The target was an LTXXQ domain protein from Pseudomonas, possibly a single domain of it, with the sequence: MRKTITALLLAMTLPTLAMAAPGGDHRPGGPGPGPRMFHELDLSKEQQRQVHKLMGEQRKNDRELTQRYLDKLPEADKKALQSERKASRDKQQSAIRAVLTPEQQKTFDEQVAKMKERKADREAFEAWKAEHKKAG

Its site lay mainly along helices rich in arginine and glutamine. The starting design was a three-helix minibinder of 68 residues: SDKLEDSVDLFIEEFEDIAKDPKNVTDLVIDDFVGIAFEYYEMAKEKGDEELQEKLIKLKFTVKGYAN

The two are predicted to dock like this:
């Protein structure tokens, strides 16, 4: 444990972008350090809170930047992107379900149904809020 | 308390704060939280922490429920 932490700290002090290249440690959220790296540092609770806040701010800033450029797309391209994203999500959901056992599939289907119900409830509540605010 | 669980709890709280106004849960937010939830899920699986695995699966479905 100490040797692993020491090696990680030394790697973090080196000025190299190559630290982002190896393996899946830099999955979604960009090329920077991720949850696995920070878990290996054995951070104090205060350090965990500070790192979480900084990483959350970085993710928010990256999303806002990306959204500004996506918002510049022609309307037809925005609609195509939305449609292709939905198709991709639906395909992934089906592929995941296909690798599950029958019992796992039952639980998966129940969670999907709950997700759809919560979406419908949320949309109804937001519609009510919009009418209530317009009436008030 | 388990430091991994503490990190996951902070992550869940971050999503819940964003979702206080559902309009803020954009496709980009969904992508980020699903991806990070998967990273935490792999870590929980490596530890054999089944309770934390279930918590993260539940989070993943909750986040995906905002998708159109």
């Amino acid at each position: 444990m100490r040797k692993t932490i020491t090696a990680l700290l030394l790697a973090m002090t080196l000025p190299t972008l190559a630290m982002a290249a190896p393996g899946g440690d830099h999955r979604p959220g960009g090329p920077g350090p991720g949850p696995r790296m920070f878990h290996e540092l054995d951070l104090s609770k205060e350090q965990q809170r500070q790192v979480h806040k900084l990483m959350g701010e970085q993710r928010k800033n990256d999303r806002e930047l990306t959204q500004r450029y996506l918002d510049k797309l022609p309307e037809a391209d925005k609609k195509a992107l939305q449609s292709e994203r939905k198709a991709s999500r639906d395909k992934q959901q089906s592929a995941i379900r296909a690798v599950l056992t029958p019992e796992q599939q039952k639980t998966f289907d129940e969670q999907v149904a709950k997700m759809k119900e919560r979406k419908a409830d949320r949309e109804a509540f937001e519609a009510w809020k919009a009418e209530h605010k317009k009436a008030g | 308390s388990d430091k991994l669980e503490d990190s996951v709890d902070l992550f869940i709280e971050e999503f819940e704060d964003i979702a206080k106004d559902p309009k803020n849960v954009t496709d980009l937010v969904i992508d980020d939280f699903v991806g990070i939830a998967f990273e935490y899920y792999e870590m929980a699986k490596e530890k054999g922490d089944e309770e934390l695995q279930e918590k993260l699966i539940k989070l993943k479905f909750t986040v995906k429920g905002y998708a159109n």

All structures and binding effects described here were computed, not measured. Mutations always refer to the binder, and the working design, initially the starting sequence, was replaced only upon a predicted improvement.

The first design carried L10D+G35A. In helix 1, L10 had rested against target R49 and H52, while G35 in helix 2 had grazed target P28. The variant showed no predicted gain or loss and was set aside. D10 retained only target H52, and A35 settled against target P28, so small gains and losses may have cancelled.

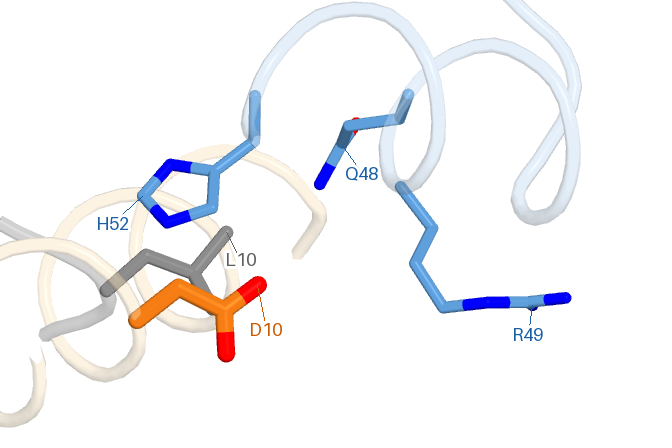
L10D beside target Q48, R49 and H52, with the old side chain gray, the new one orange and target residues blue. Only one of the repeated predictions is pictured each time, with dashes for its possible hydrogen bonds; only those that persist from model to model count as bonds in the text.

D27N+L28K altered helix 2, where D27 had formed salt bridges with target R85 and R89, and L28 had lain against target R63, T66 and Q67. Predicted binding worsened greatly. K28 paired with target D62, but N27 formed no salt bridges and binder D32 lost target R63. Removing negative charge and adding positive charge probably suited this basic surface poorly.

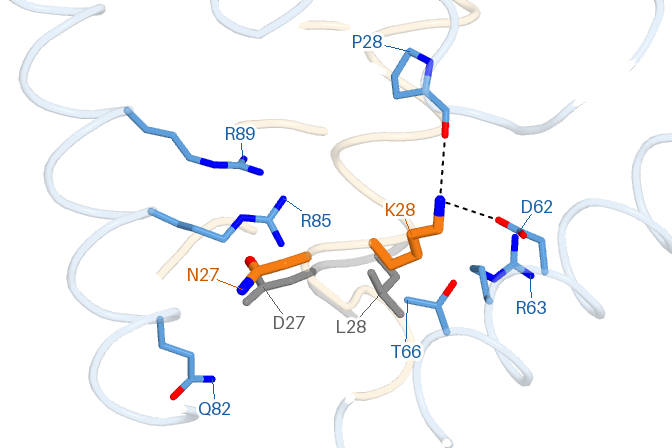
L28K and D27N near target D62, R63, R85 and R89.

D31W+E39Y replaced two helix 2 acids: D31 had paired with target R85, and E39 had contacted target R27 and P35. According to the model, the pair likely diminished binding. Y39 reached target M19, R27, G30 and P31, whereas W31 only brushed target P28. The aromatic contacts apparently did not repay the lost salt bridge.

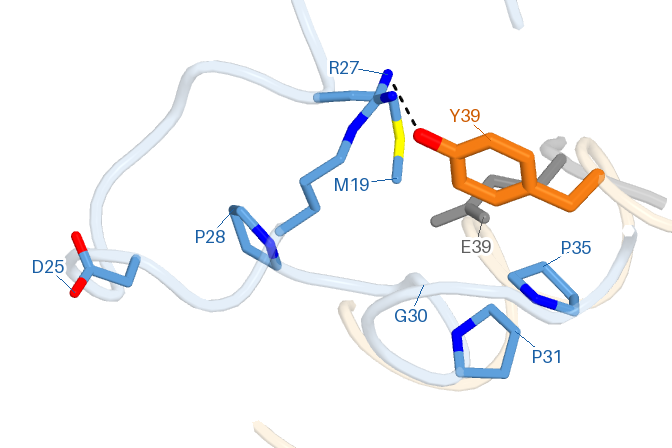
E39Y with target M19, R27, P31 and P35.

Next came E14Y+P22K+F61Y+G65Q. E14 in helix 1 had engaged target H52 and R59, and loop residue P22 target R122 and E126. In helix 3, F61 had touched target Q111, and the G65 backbone target R122. This binder was a far weaker predicted hit than the working design. It could not be placed reliably, so contacts offered no explanation.

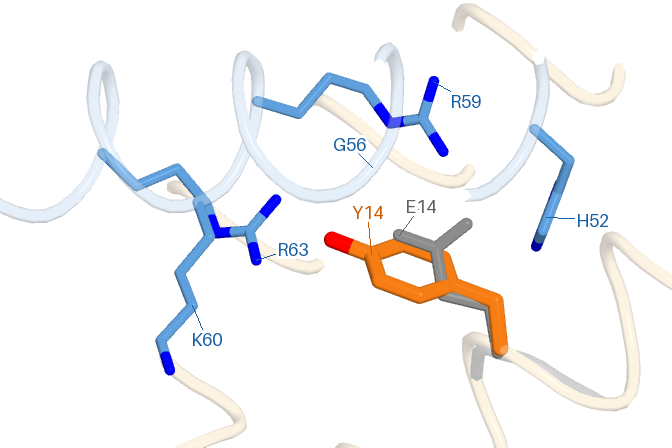
E14Y overlaid on the earlier pose, near target H52 and R59.

In L28V+F33Y+M43Y+N68D, the helix 2 residues L28 and F33 had met target R63, the latter marginally, and M43 had covered target P35, R36 and H39. The terminal N68 backbone had hydrogen-bonded to target R89. The mutations rendered the binder far less potent in the model. Y43 kept its partners, Y33 stayed peripheral and D68 paired with target K119. The shorter V28 lost target T66 and Q67, a possible contributor.

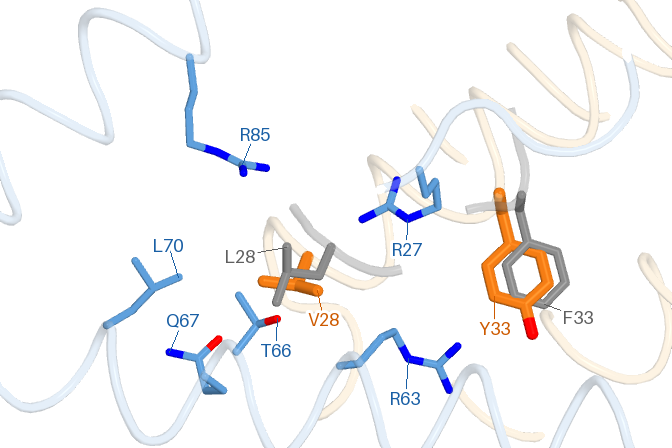
L28V and F33Y near target R63, T66 and Q67.

M43F+K64M changed the methionine lying over target P35, R36 and H39, and a helix 3 lysine that had skimmed target M115. The variant was predicted to bind better and became the working design. F43 held the same patch, M64 made only light contact, and binder F11 gained target H52 and R59. An aromatic ring may fit well against proline and histidine, although neither mutation was tested alone.

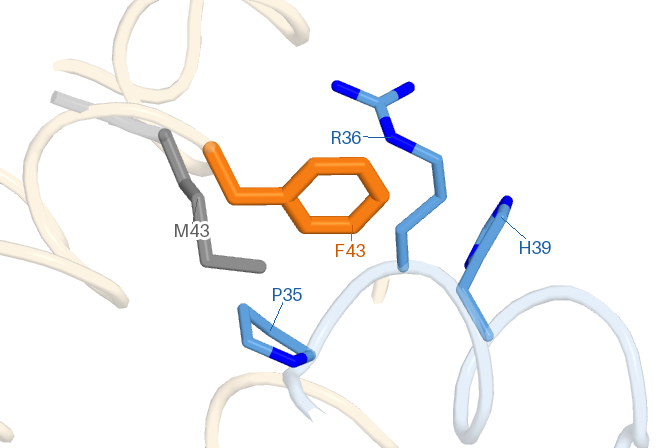
M43F against target P35, R36 and H39.

F38M+Y41F+F61P+G65A spanned helices 2 and 3. Binder F38 had touched target M12 and T13, Y41 target L9 and M12, and F61 target L8, Q111 and M115; the G65 backbone had bonded to target R122. The computed verdict was improved binding, and all four were carried forward. The pose shifted, placing M38 on target I96, F41 on target L100, P61 on target F108, Q111 and V112, and A65 on target M115. Covering this largely hydrophobic surface plausibly explained the joint gain.

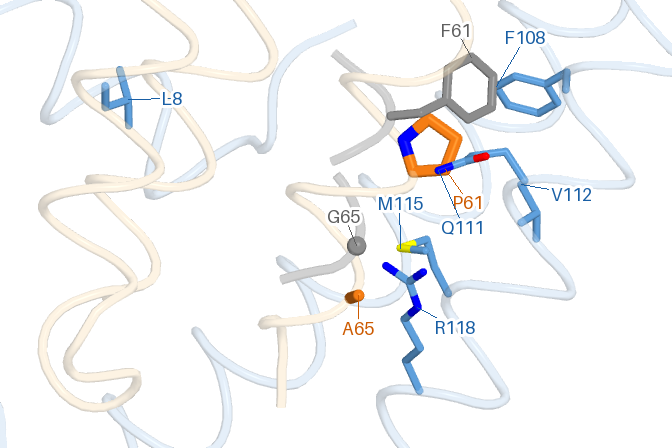
F61P and G65A with target F108, Q111, V112 and M115.

K3H+L10S modified helix 1. K3 had paired with target D42 and hydrogen-bonded to target D42, L43 and Q48, while L10 had leaned on target H52. The model suggested no effect on binding, and the pair was not kept. H3 preserved the bonds to target L43 and Q48, perhaps cushioning the loss of the salt bridge, and S10 scarcely reached target H52.

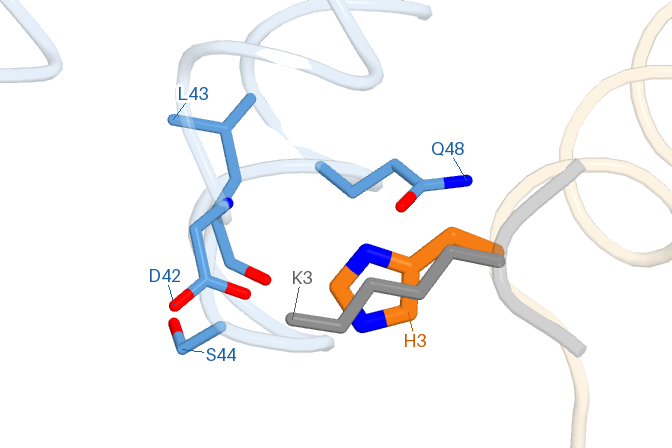
K3H beside target D42, L43 and Q48.

G35Y+I36V+F41R+F43W lay within helix 2. G35 had grazed target G29, I36 had contacted target R59, F41 target L100, and F43 the patch around target P35. The resulting binder was a much weaker predicted hit. In a shifted pose, W43 kept its patch, but Y35 and V36 had no stable partners and R41 left target L100. A charge at this nonpolar contact may have contributed, as may added bulk at position 35.

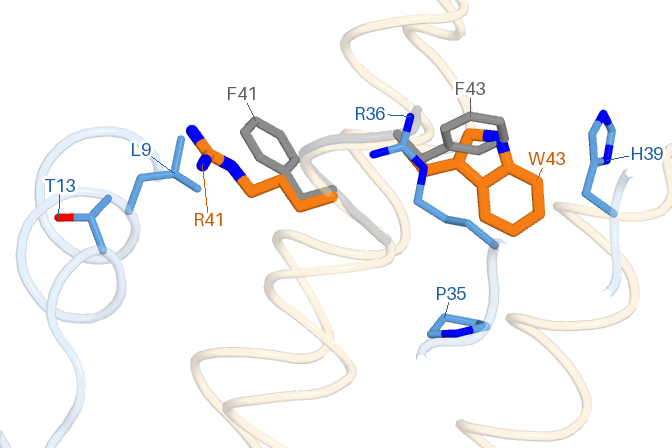
F43W and F41R near target L9, P35, R36 and H39, with the old binder overlaid on the new pose.

K3D+I57L changed the lysine paired with target D42 and a helix 3 isoleucine seated against target Q104, T107 and F108. It left the binder far less potent by prediction. D3 turned to target H39, and L57 made no lasting contact. Repulsion from target D42 and altered side-chain branching at position 57 were both plausible causes.

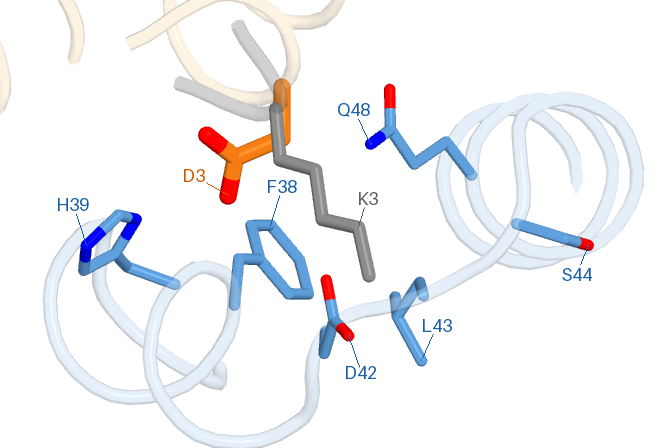
K3D with target H39, D42, L43 and Q48.

V29Y+K45Y placed tyrosines in helix 2, where V29 had abutted target R63 and binder K45 had lacked a consistent partner. The variant was predicted to bind far worse and was dropped. No dependable arrangement of the complex emerged, so crowding at position 29 remained a conjecture.

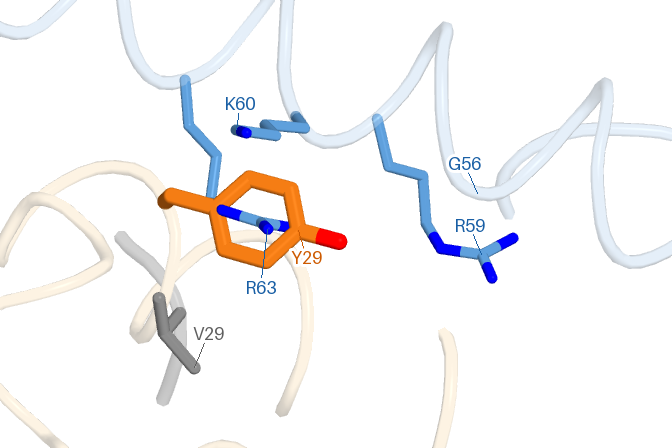
V29Y overlaid on the earlier pose, near target R59 and R63.

In I30A+F43P, also in helix 2, I30 had lain along target R89 and F43 over target P35, R36 and H39. Modelled binding worsened. A30 hardly reached target R89, and P43 retained only target P35. Both smaller side chains probably gave up useful packing, and proline may also have strained the helix.

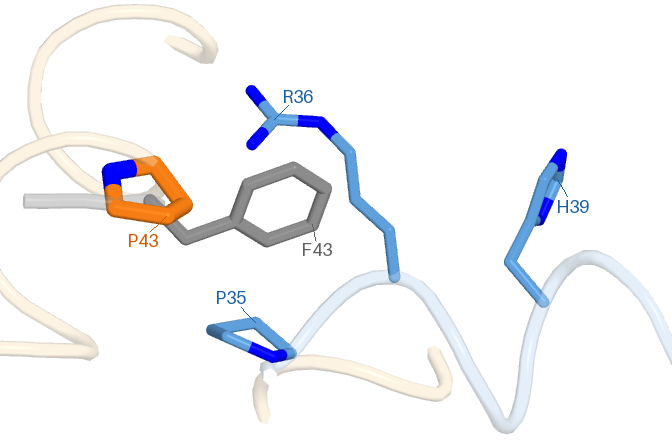
F43P beside target P35, R36 and H39.

D32E+K60I changed a helix 2 aspartate paired with target R63 and a helix 3 lysine resting on target I96. The model indicated that this likely enhanced binding, and both mutations entered the working design. E32 kept the salt bridge and also reached target R59, while I60 contacted target I96 and F108. The longer acid and the better hydrophobic match could each have helped.

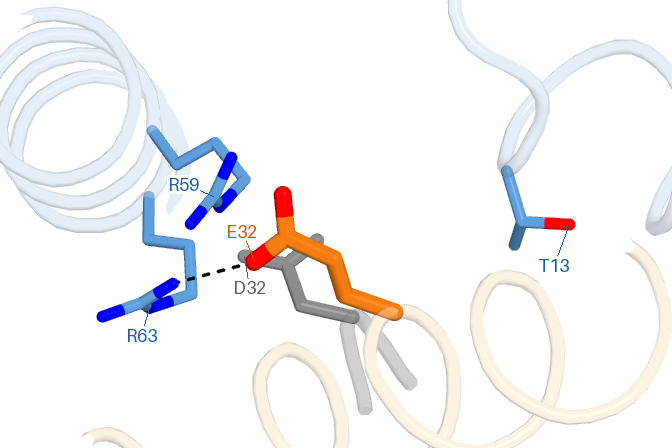
D32E with target R59 and R63.

E46R+P61D replaced E46 in helix 2, which had formed a salt bridge with target R36, and P61, which had sat against target F108, Q111 and V112. This binder was a weaker predicted hit than the working design. R46 found no stable partner, and D61 lost target V112. The charge reversal and an acid on a nonpolar patch were both likely liabilities.

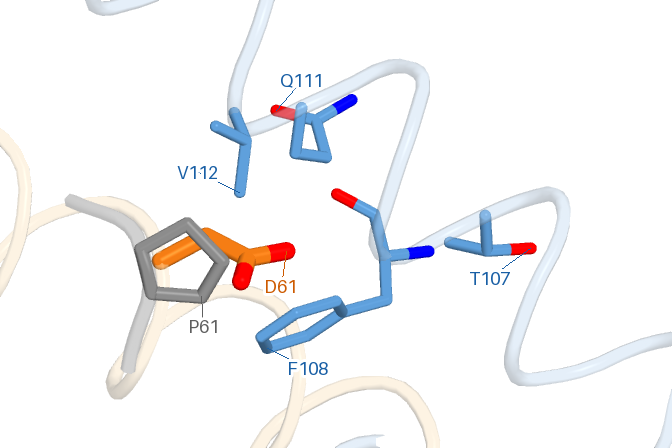
P61D near target F108, Q111 and V112.

E32Y+P61E changed the same proline, along with the glutamate contacting target R59 and R63. It made the binder much less potent in the prediction. Y32 hydrogen-bonded to target D62, and E61 to target Q93 while keeping the proline's partners. These additions apparently could not offset losing the salt bridge to target R63, placing a charge beside target F108, or both.

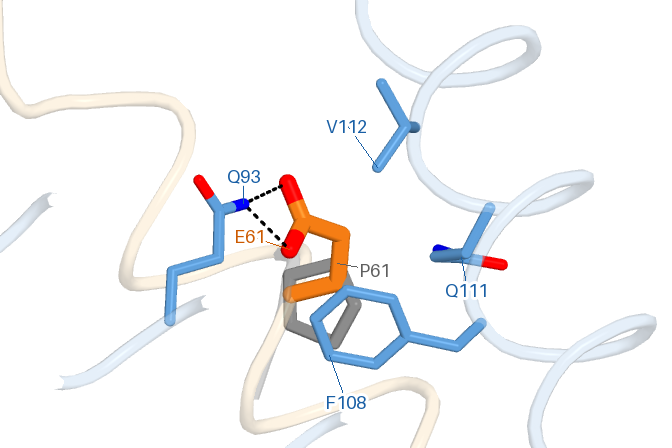
P61E with target Q93, F108, Q111 and V112.

K58V+A65E altered helix 3, where K58 had touched target T107 and Q111, and A65 target M115 and K119. The variant brought neither predicted gain nor loss and was not adopted. E65 formed salt bridges with target R118 and R122, while V58 lost target T107. The effects may have balanced, or the new ion pairs may have added little.

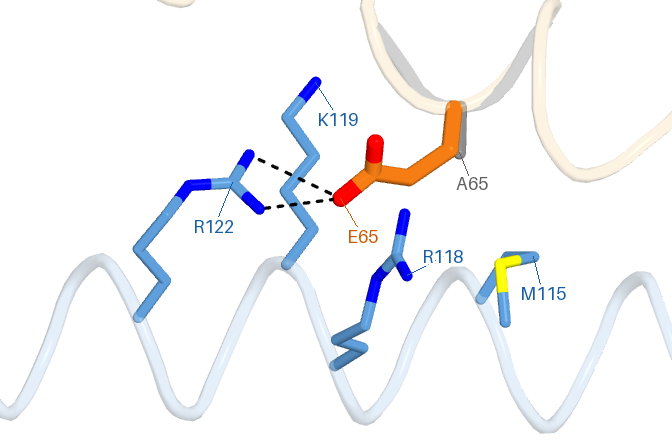
A65E among target M115, R118, K119 and R122.

E32Y+T62S replaced the acid paired with target R63 and a helix 3 threonine that had hydrogen-bonded to target Q111 and touched target M115. The computed verdict was worse binding. Y32 hydrogen-bonded to target R59, and S62 kept only target Q111. Both designs containing Y32 thus suggested that the salt bridge mattered, although neither isolated it.

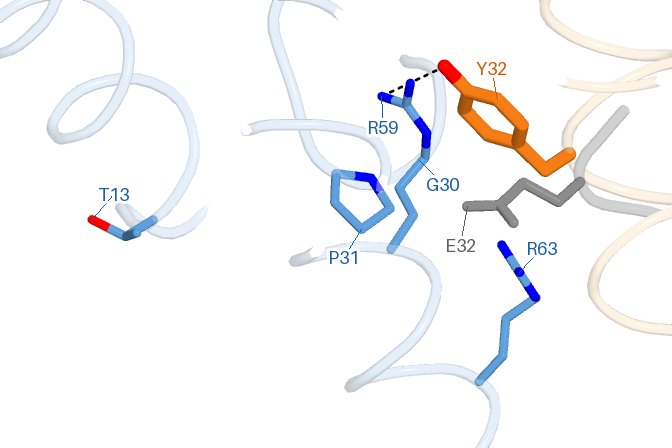
E32Y near target G30, R59 and R63.

M38F+F43M+E54K+M64R restored two starting residues and added two basic ones to helix 3. M38 had contacted target I96, F43 the target P35 patch, and M64 target Q92 and Q93; E54 had grazed target T107. By the model's account, binding was likely unaffected, and the working design stood. Binder F38 and M43 held their patches, suggesting that either hydrophobic residue could serve. R64 paired with target D90 but approached target R89, perhaps offsetting attraction with repulsion.

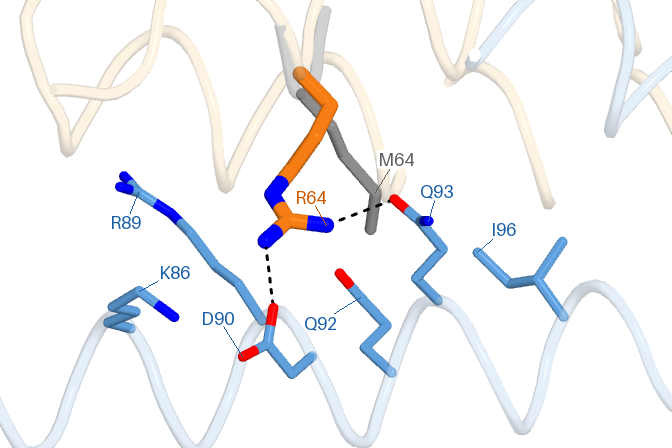
M64R beside target R89, D90 and Q93.

F11R+I18T+F33Y+K58A involved all three helices. F11 had lain against target H52 and R59, I18 and F33 had brushed target R63, and K58 had met target T107 and Q111. The binder was a weaker predicted hit. R11 sat near the like charge of target R59, a plausible penalty, while T18 and Y33 made no persistent contact and A58 lost target T107.

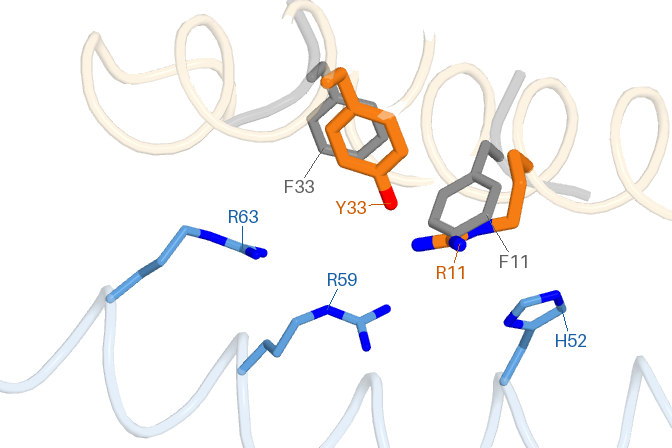
F11R and F33Y near target H52, R59 and R63.

The best design overall combined D32E+F38M+Y41F+M43F+K60I+F61P+K64M+G65A and was predicted to bind far better than the start, with a confidently modelled interface. Its sequence was: SDKLEDSVDLFIEEFEDIAKDPKNVTDLVIDEFVGIAMEYFEFAKEKGDEELQEKLIKLIPTVMAYAN

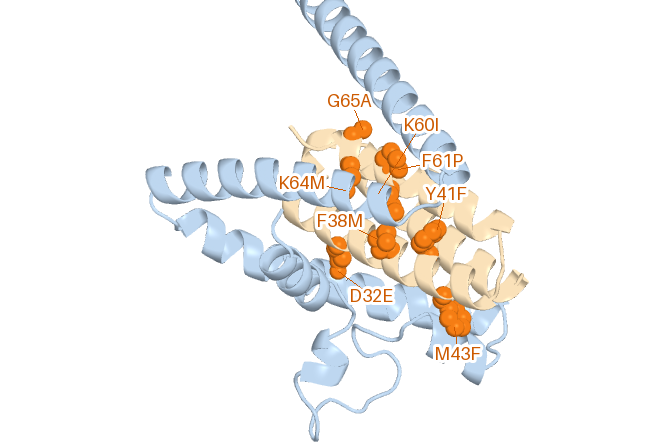
The final complex, with the target pale blue, the binder pale orange and side chains differing from the start as orange spheres.

The predictions favored acids facing the target's arginines: binder E14 at target R59, D27 and D31 at target R89, E32 at target R63, and E46 at target R36. Binder K3 supplied the opposite charge for target D42. They also favored nonpolar side chains at binder positions 38, 41, 57, 60 and 61 over target I96, L100, F108 and V112, and phenylalanine or methionine at position 43 over target P35, R36 and H39. Binder F11 and the aliphatic L28, V29 and I30 provided packing along the arginines.

Because mutations were always combined, the cautions remained inferences. The predictions disfavored removing the paired acids, placing like charges together, putting charged residues at binder positions 41 or 61, and shortening the packing residues at 28, 30 and 43. Additional salt bridges from positions 64 and 65 came with no net predicted benefit.